The binder covered a small, largely nonpolar surface on a low molecular weight phosphatase family protein from Micrococcales, made up of a short helical stretch and nearby loops.

Target sequence: MTASPTVLFICTHNAGRSQLGAHLLAHVAGGSVTATSAGVSPAEHINPVVAEALGELGIDTSEASPRAVTVADLASADVVVTMKPGLSLPGPVVGELVEWSFADPENWGINGVRELRDRVLAKVRTLVPAGS

Starting minibinder, 91 residues: SMMATLRLIDENLGRASKWIRIARKSDSAAARELIRVLQKLKRKLHATQRAIRARGSATRREEGHVRRIAIYVPLLIKDFQRAERRRRAAQ

Backbone model:
Amino acid sequence: MTASPTVLFICTHNAGRSQLGAHLLAHVAGGSVTATSAGVSPAEHINPVVAEALGELGIDTSEASPRAVTVADLASADVVVTMKPGLSLPGPVVGELVEWSFADPENWGINGVRELRDRVLAKVRTLVPAGS
Amino acid sequence: SMMATLRLIDENLGRASKWIRIARKSDSAAARELIRVLQKLKRKLHATQRAIRARGSATRREEGHVRRIAIYVPLLIKDFQRAERRRRAAQ
């Protein structure tokens, strides 16, 4: 019996892009993966427009809190997904590294964030194991 | 090389086993995290060791994988020790 693989999404602030990645993957993959997220320079709160866009899909983000990426994260994640190029990680990725590029939604309105959410969702579906 | 990679695996398996045993003496969140991560890294090292032994050679990917794990084992231990010192100082 093996534990579900861990997927870690990383962006700069852990307020937008990586929150979208983790919540959307958990939503579509259920228990077949453990979805987590972190930032290199975490914000204090999830972007409220991002939280709203996730809420439209029935995803509860009330306990979402940005956090710094750690050595333990990089050592233990089976897949690390970077949401933009050029992130300064505290060390090498032990598992698989997947590099995506999404624009920062920091000052975006809900329509722009919905579009980003839908694009992230499409990419996230490519991470779901076949036959799950 | 194969032999250098197998020696690095053995060294880090031993170190991980030692520190899992040490960490089990503590009830802290830091101890639980160290145990969880070291156990996962041991599984990866054992799988890599098995593959190298069955093939009779180590690939570049396997050599790099083992080196990355070897970087993290002592860092995880240092982070645990730091967290334990802070916890004791806060009591």

The target's helix presented Val71, Ala72, Ala75 and Ser76, with Asp78 just beyond it and a loop from Gly91 to Gly95 alongside. At the start, binder helix 2 lay against Ala72, Ala75, Ser76 and Asp78, while helix 3 spanned the target's helix and loop. All structures and effects described here came from computation, and none was measured by experiment.

## Mutant 1: V37F and L75W

With V37F and L75W, the binder likely ranked far below the working design, then still the starting sequence. Binder Val37 had rested against target Ser76, and binder Leu75 had grazed target Val71. The aromatic replacements may have been too bulky, but the mutant could not be placed reliably, and neither swap could be singled out.

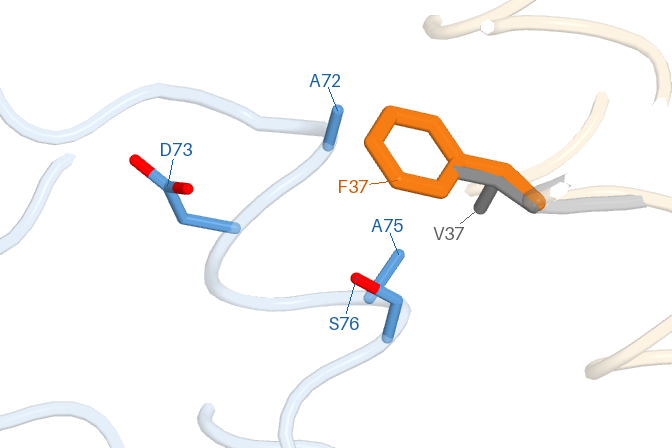
V37F overlaid on the earlier pose, with the old side chain gray, the new one orange, and target Ala72, Asp73, Ala75 and Ser76 blue. Here and below, any dashes link polar atoms that lie close in one sampled model; some don't hold up in repeat predictions, and the text doesn't count them.

## Mutant 2: V37K and D79Y

For the V37K and D79Y mutant, predicted affinity declined sharply. A long, charged lysine replaced the valine facing target Ser76, and a large ring replaced binder Asp79 at the edge of target Val71. Either could have spoiled the fit, and no dependable binding arrangement emerged.

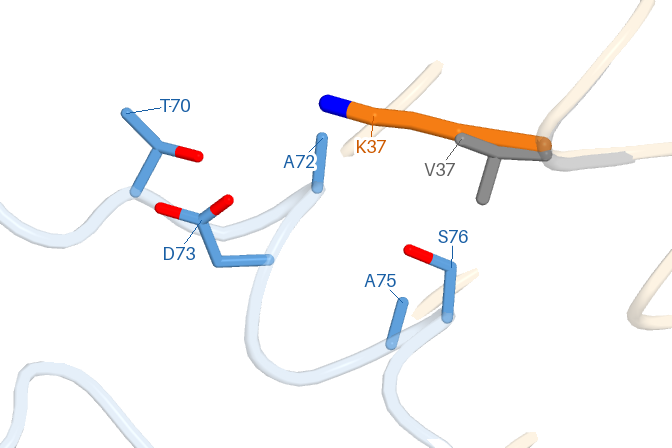
V37K overlaid on the earlier pose, near target Thr70, Ala72, Ala75 and Ser76.

## Mutant 3: Q81R

Q81R probably made no real difference to modelled binding. Neither glutamine nor arginine at this helix 3 position kept a contact with the target, and the swap was not retained.

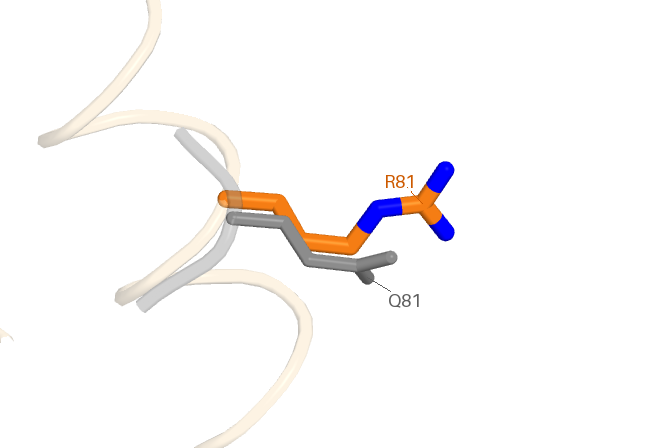
Q81R, with no target residue near enough to show.

## Mutant 4: R68M and Y72L

For R68M with Y72L, predicted binding deteriorated relative to the working design. Binder Arg68 and Tyr72 had hydrogen-bonded to the backbones of target Val93 and Pro92, respectively. Their nonpolar replacements made neither bond and covered less of the target. New packing elsewhere, including binder Ile71 on target Pro92 and binder Leu75 on target Val71, apparently did not compensate.

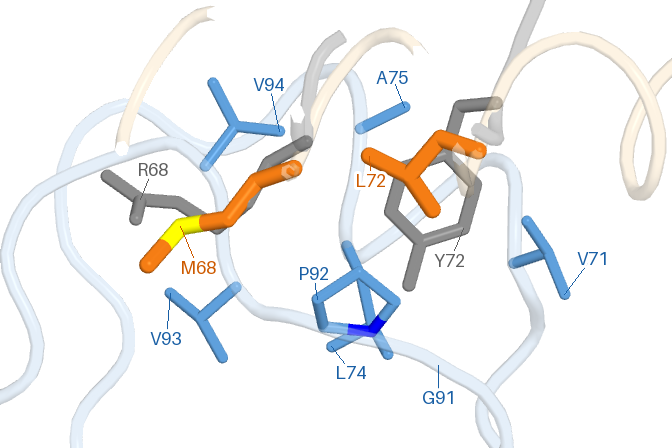
R68M and Y72L beside target Ala75, Pro92, Val93 and Val94.

## Mutant 5: R36V and R68L

Once R36V and R68L were introduced, the binder was predicted to bind much more weakly. Binder Leu68 still lay against target Pro92 and Val94 but could not donate a hydrogen bond to Val93. Binder position 36 also lost its faint contact with target Ser76, while binder Lys40 gained a hydrogen bond to target Thr6.

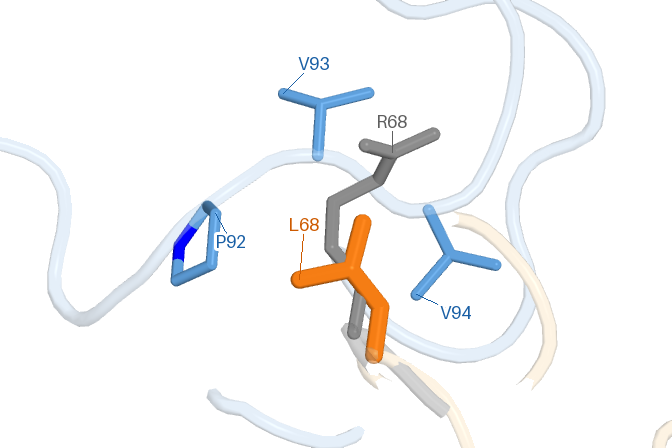
R68L beside target Pro92, Val93 and Val94.

## Mutant 6: R68A

The modelled interaction of the R68A mutant lost strength against the working design. Alanine still touched target Pro92 and Val94, but the bond to the Val93 backbone was gone. Methionine and leucine had lost it too, suggesting that arginine's value lay partly in reaching that backbone with a hydrogen-bond donor.

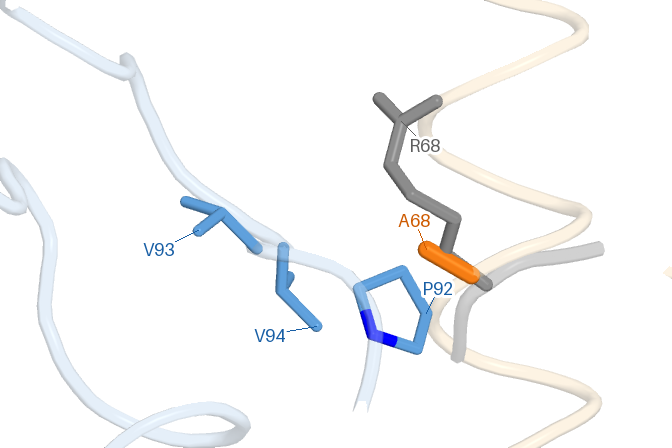
R68A beside target Pro92, Val93 and Val94.

## Mutant 7: L41V and Y72F

With L41V and Y72F, the binder ranked far below the working design in the predictions. Binder Leu41, which had touched target Ala75, was shortened, and binder Tyr72 lost the hydroxyl that could bond to target Pro92. The complex was too uncertain to show which change mattered.

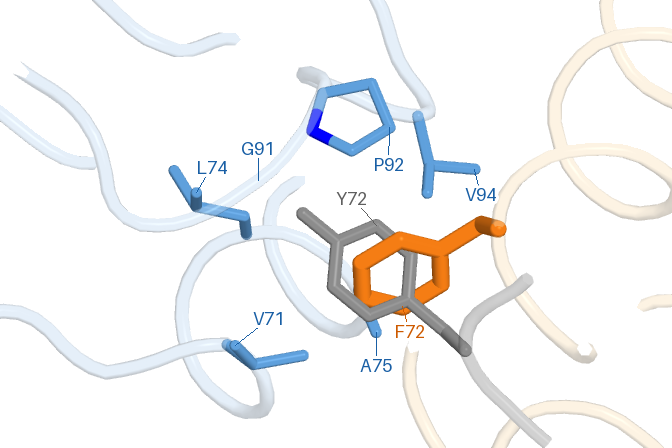
Y72F among target Val71, Ala75, Gly91, Pro92 and Val94.

## Mutant 8: R15L and R61A

For the R15L and R61A mutant, computed affinity improved, and both swaps entered the working design. Neither position 15 in helix 1 nor position 61 in helix 3 had a lasting target contact before or after, so the contacts did not explain the gain.

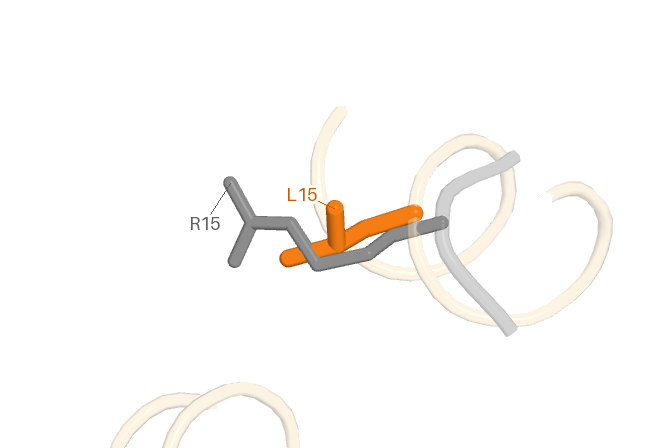
R15L, with no target residue within drawing range.

## Mutant 9: L41Y and D79V

L41Y with D79V was predicted to impair binding severely. Tyrosine may have crowded target Ala75 where binder Leu41 had fitted, but binder Asp79, near target Val71, changed as well. Without a trustworthy model of the complex, the cause stayed open.

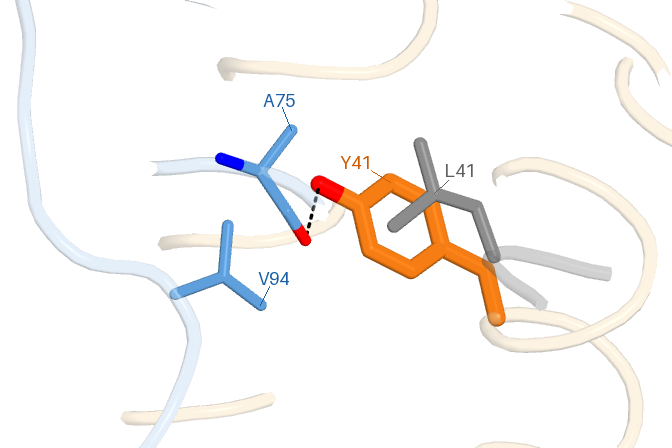
L41Y beside target Ala75 and Val94.

## Mutant 10: V37N

For V37N, expected binding deteriorated greatly relative to the working design. Valine had packed against target Ser76, and with asparagine the binder found no convincing placement. Since the two are similar in size, the position seemed to need nonpolar character.

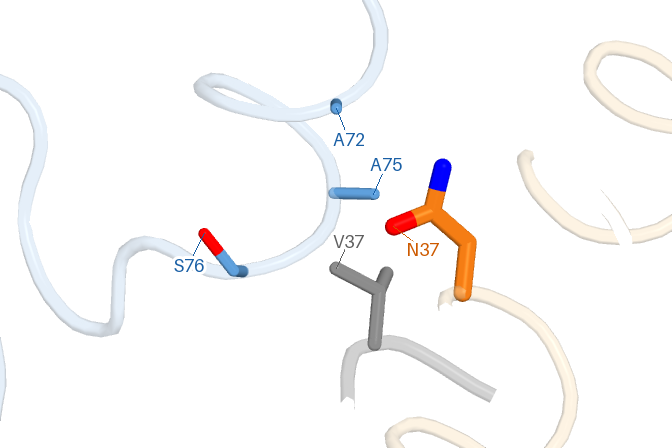
V37N facing target Ala72, Ala75 and Ser76.

## Mutant 11: P74K

Once P74K was introduced, the design became a far weaker binder in the model. Neither residue held a target contact, so the interface offered no explanation. Proline often bends a helix, and replacing it may have altered the shape of helix 3.

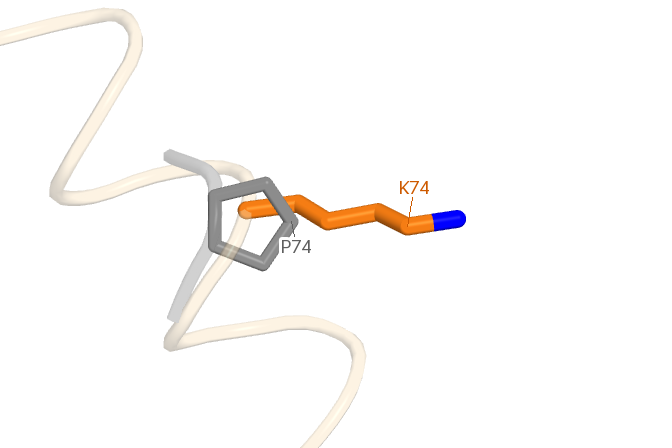
P74K, with no target residue close enough to appear.

## Mutant 12: E33D and Y72E

The predicted interaction of the E33D and Y72E mutant lost much strength against the working design. The shorter binder Asp33 only brushed target Ala72, where Glu33 had packed. Binder Glu72 touched target Ala75, Pro92 and Val94, putting a charge against nonpolar groups, which was probably costly. Extra packing by binder Leu41, Ile71 and Leu75 did not rescue the pair.

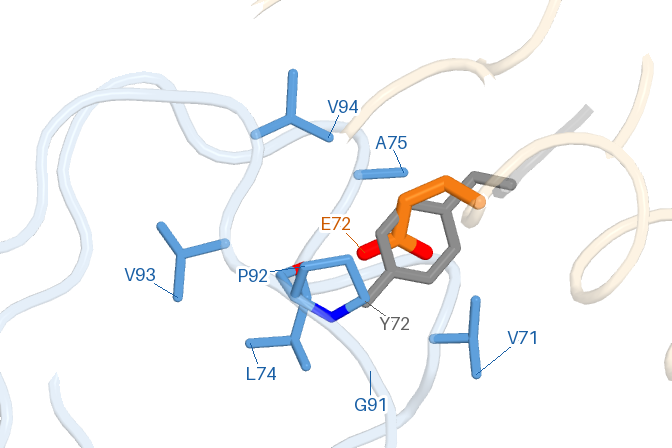
Y72E among target Val71, Ala75, Pro92 and Val94.

## Mutant 13: H65L

With H65L, the binder likely ranked above the working design, and the swap was kept. Binder His65 had both touched target Val94 and hydrogen-bonded to its backbone. Leucine preserved the packing, while binder Arg68 picked up a bond to that backbone. The predicted gain may have come from giving Val94 a more hydrophobic neighbour while its backbone still had a partner.

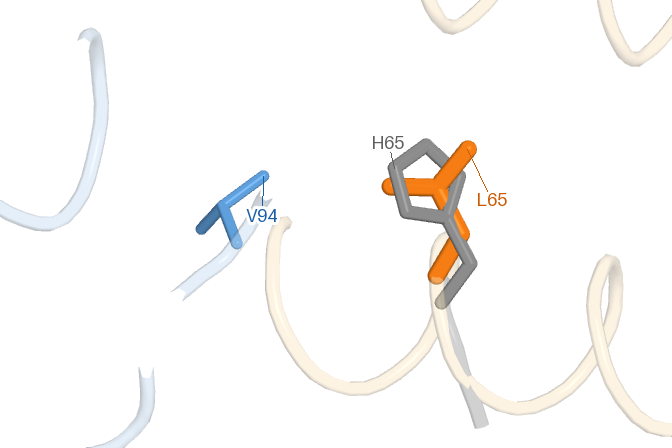
H65L next to target Val94.

## Mutant 14: D10A and Q49R

For the D10A and Q49R mutant, predicted affinity held about steady. These positions, in helices 1 and 2, had no persistent target contact in either form. Neither swap was carried forward.

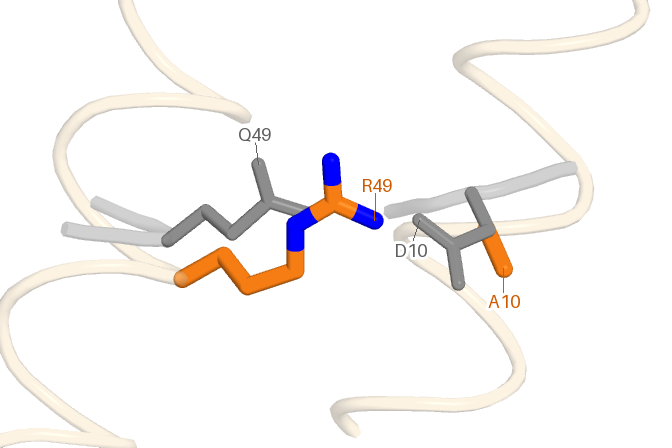
D10A and Q49R, with no target residue near enough to draw.

## Mutant 15: R36T and L76V

R36T with L76V greatly impaired modelled binding. Binder Leu76 had sat against target Val71 and Ala72, whereas the shorter valine only skimmed them and Ala75. Binder positions 36 and 37 also lost touch with target Ser76. A looser hold on the target's helix was a plausible cause, though the two swaps were not separated.

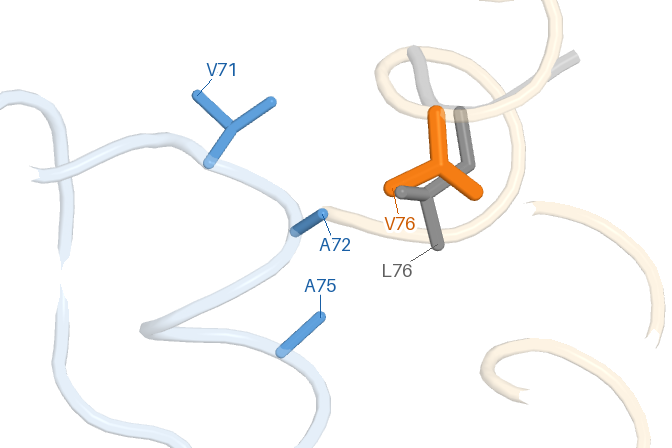
L76V facing target Val71, Ala72 and Ala75.

## Mutant 16: V37Q and I71M

For V37Q with I71M, computed binding deteriorated steeply relative to the working design, leaving no well-defined complex. Binder Ile71 had only grazed target Pro92. Its role remained unclear, but a polar glutamine opposite target Ser76 fitted the pattern of earlier losses on replacing binder Val37.

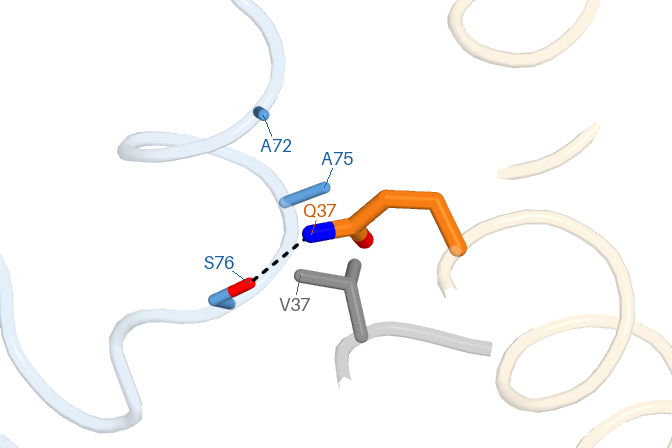
V37Q facing target Ala72, Ala75 and Ser76.

## Mutant 17: Q39E and Y72A

Once Q39E and Y72A were introduced, the binder was predicted to bind far more tightly, and both swaps were kept. Position 39 in helix 2 had no regular target contact either way. Binder Ala72 touched only target Pro92, giving up tyrosine's hydrogen bond and broad coverage. Binder Lys44 lost its salt bridge to target Asp78, and binder Arg68 its packing against Pro92.

Meanwhile, binder Ile71 and Leu75 settled onto target Pro92 and Val71, respectively. A small residue may have let helix 3 seat better, but those same contacts had appeared in the poorer mutants carrying Y72L and Y72E. They therefore did not explain the gain alone, and neither swap could take sole credit.

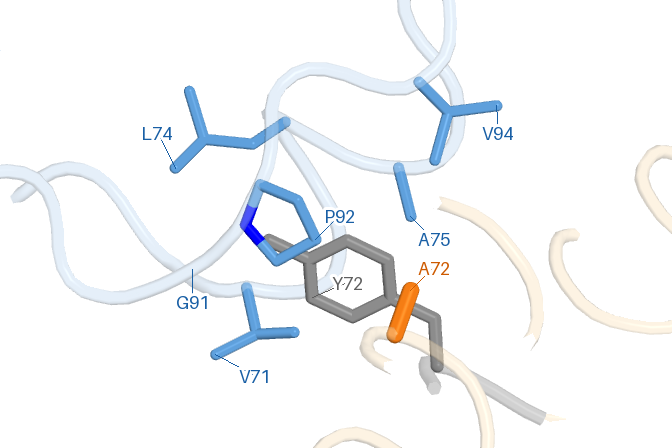
Y72A among target Val71, Ala75, Gly91, Pro92 and Val94.

## The resulting design

The best design was mutant 17, which carried R15L, Q39E, R61A, H65L and Y72A. It ranked far above the start, with a confidently predicted interface.

Final sequence: SMMATLRLIDENLGLASKWIRIARKSDSAAARELIRVLEKLKRKLHATQRAIRARGSATRAEEGLVRRIAIAVPLLIKDFQRAERRRRAAQ

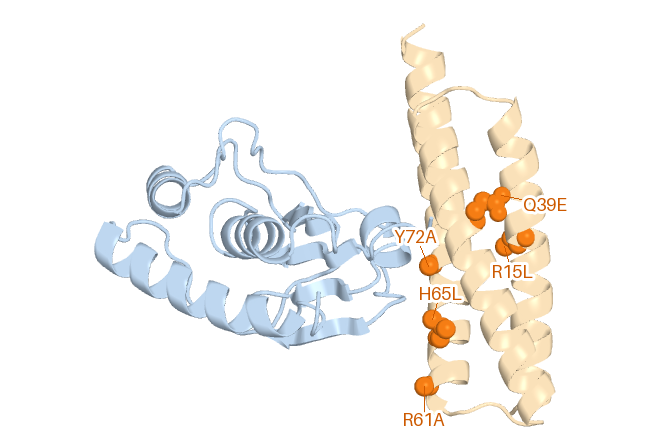
The final complex, with the target pale blue, the binder pale orange and side chains that differ from the start as orange spheres.

## What the predictions favored

Against the target's helix, the predictions favored medium-sized aliphatic side chains on the binder: Val37 on target Ser76, Leu41 between target Ala75 and Val94, and Leu75 and Leu76 on target Val71. Binder Glu33 lay against target Ala72, and binder Lys40 bonded to the target's Ser76 backbone and Asp78, although the lysine was never varied.

Along the target's loop, they favored nonpolar packing combined with a long hydrogen-bond donor. Binder Leu65 and Ile69 covered target Val94, and binder Arg68 reached the backbones of Val93 and Val94. Target Pro92 was met by binder Ile71 and a small Ala72, the latter tested only together with Glu39.

The clearest things to avoid, each seen in a single swap, were a polar residue at binder position 37 and the loss of binder Arg68 or Pro74. Paired swaps argued less directly against bulk or charge at position 37, resizing Leu41, shortening Leu76 and placing a negative charge at binder position 72.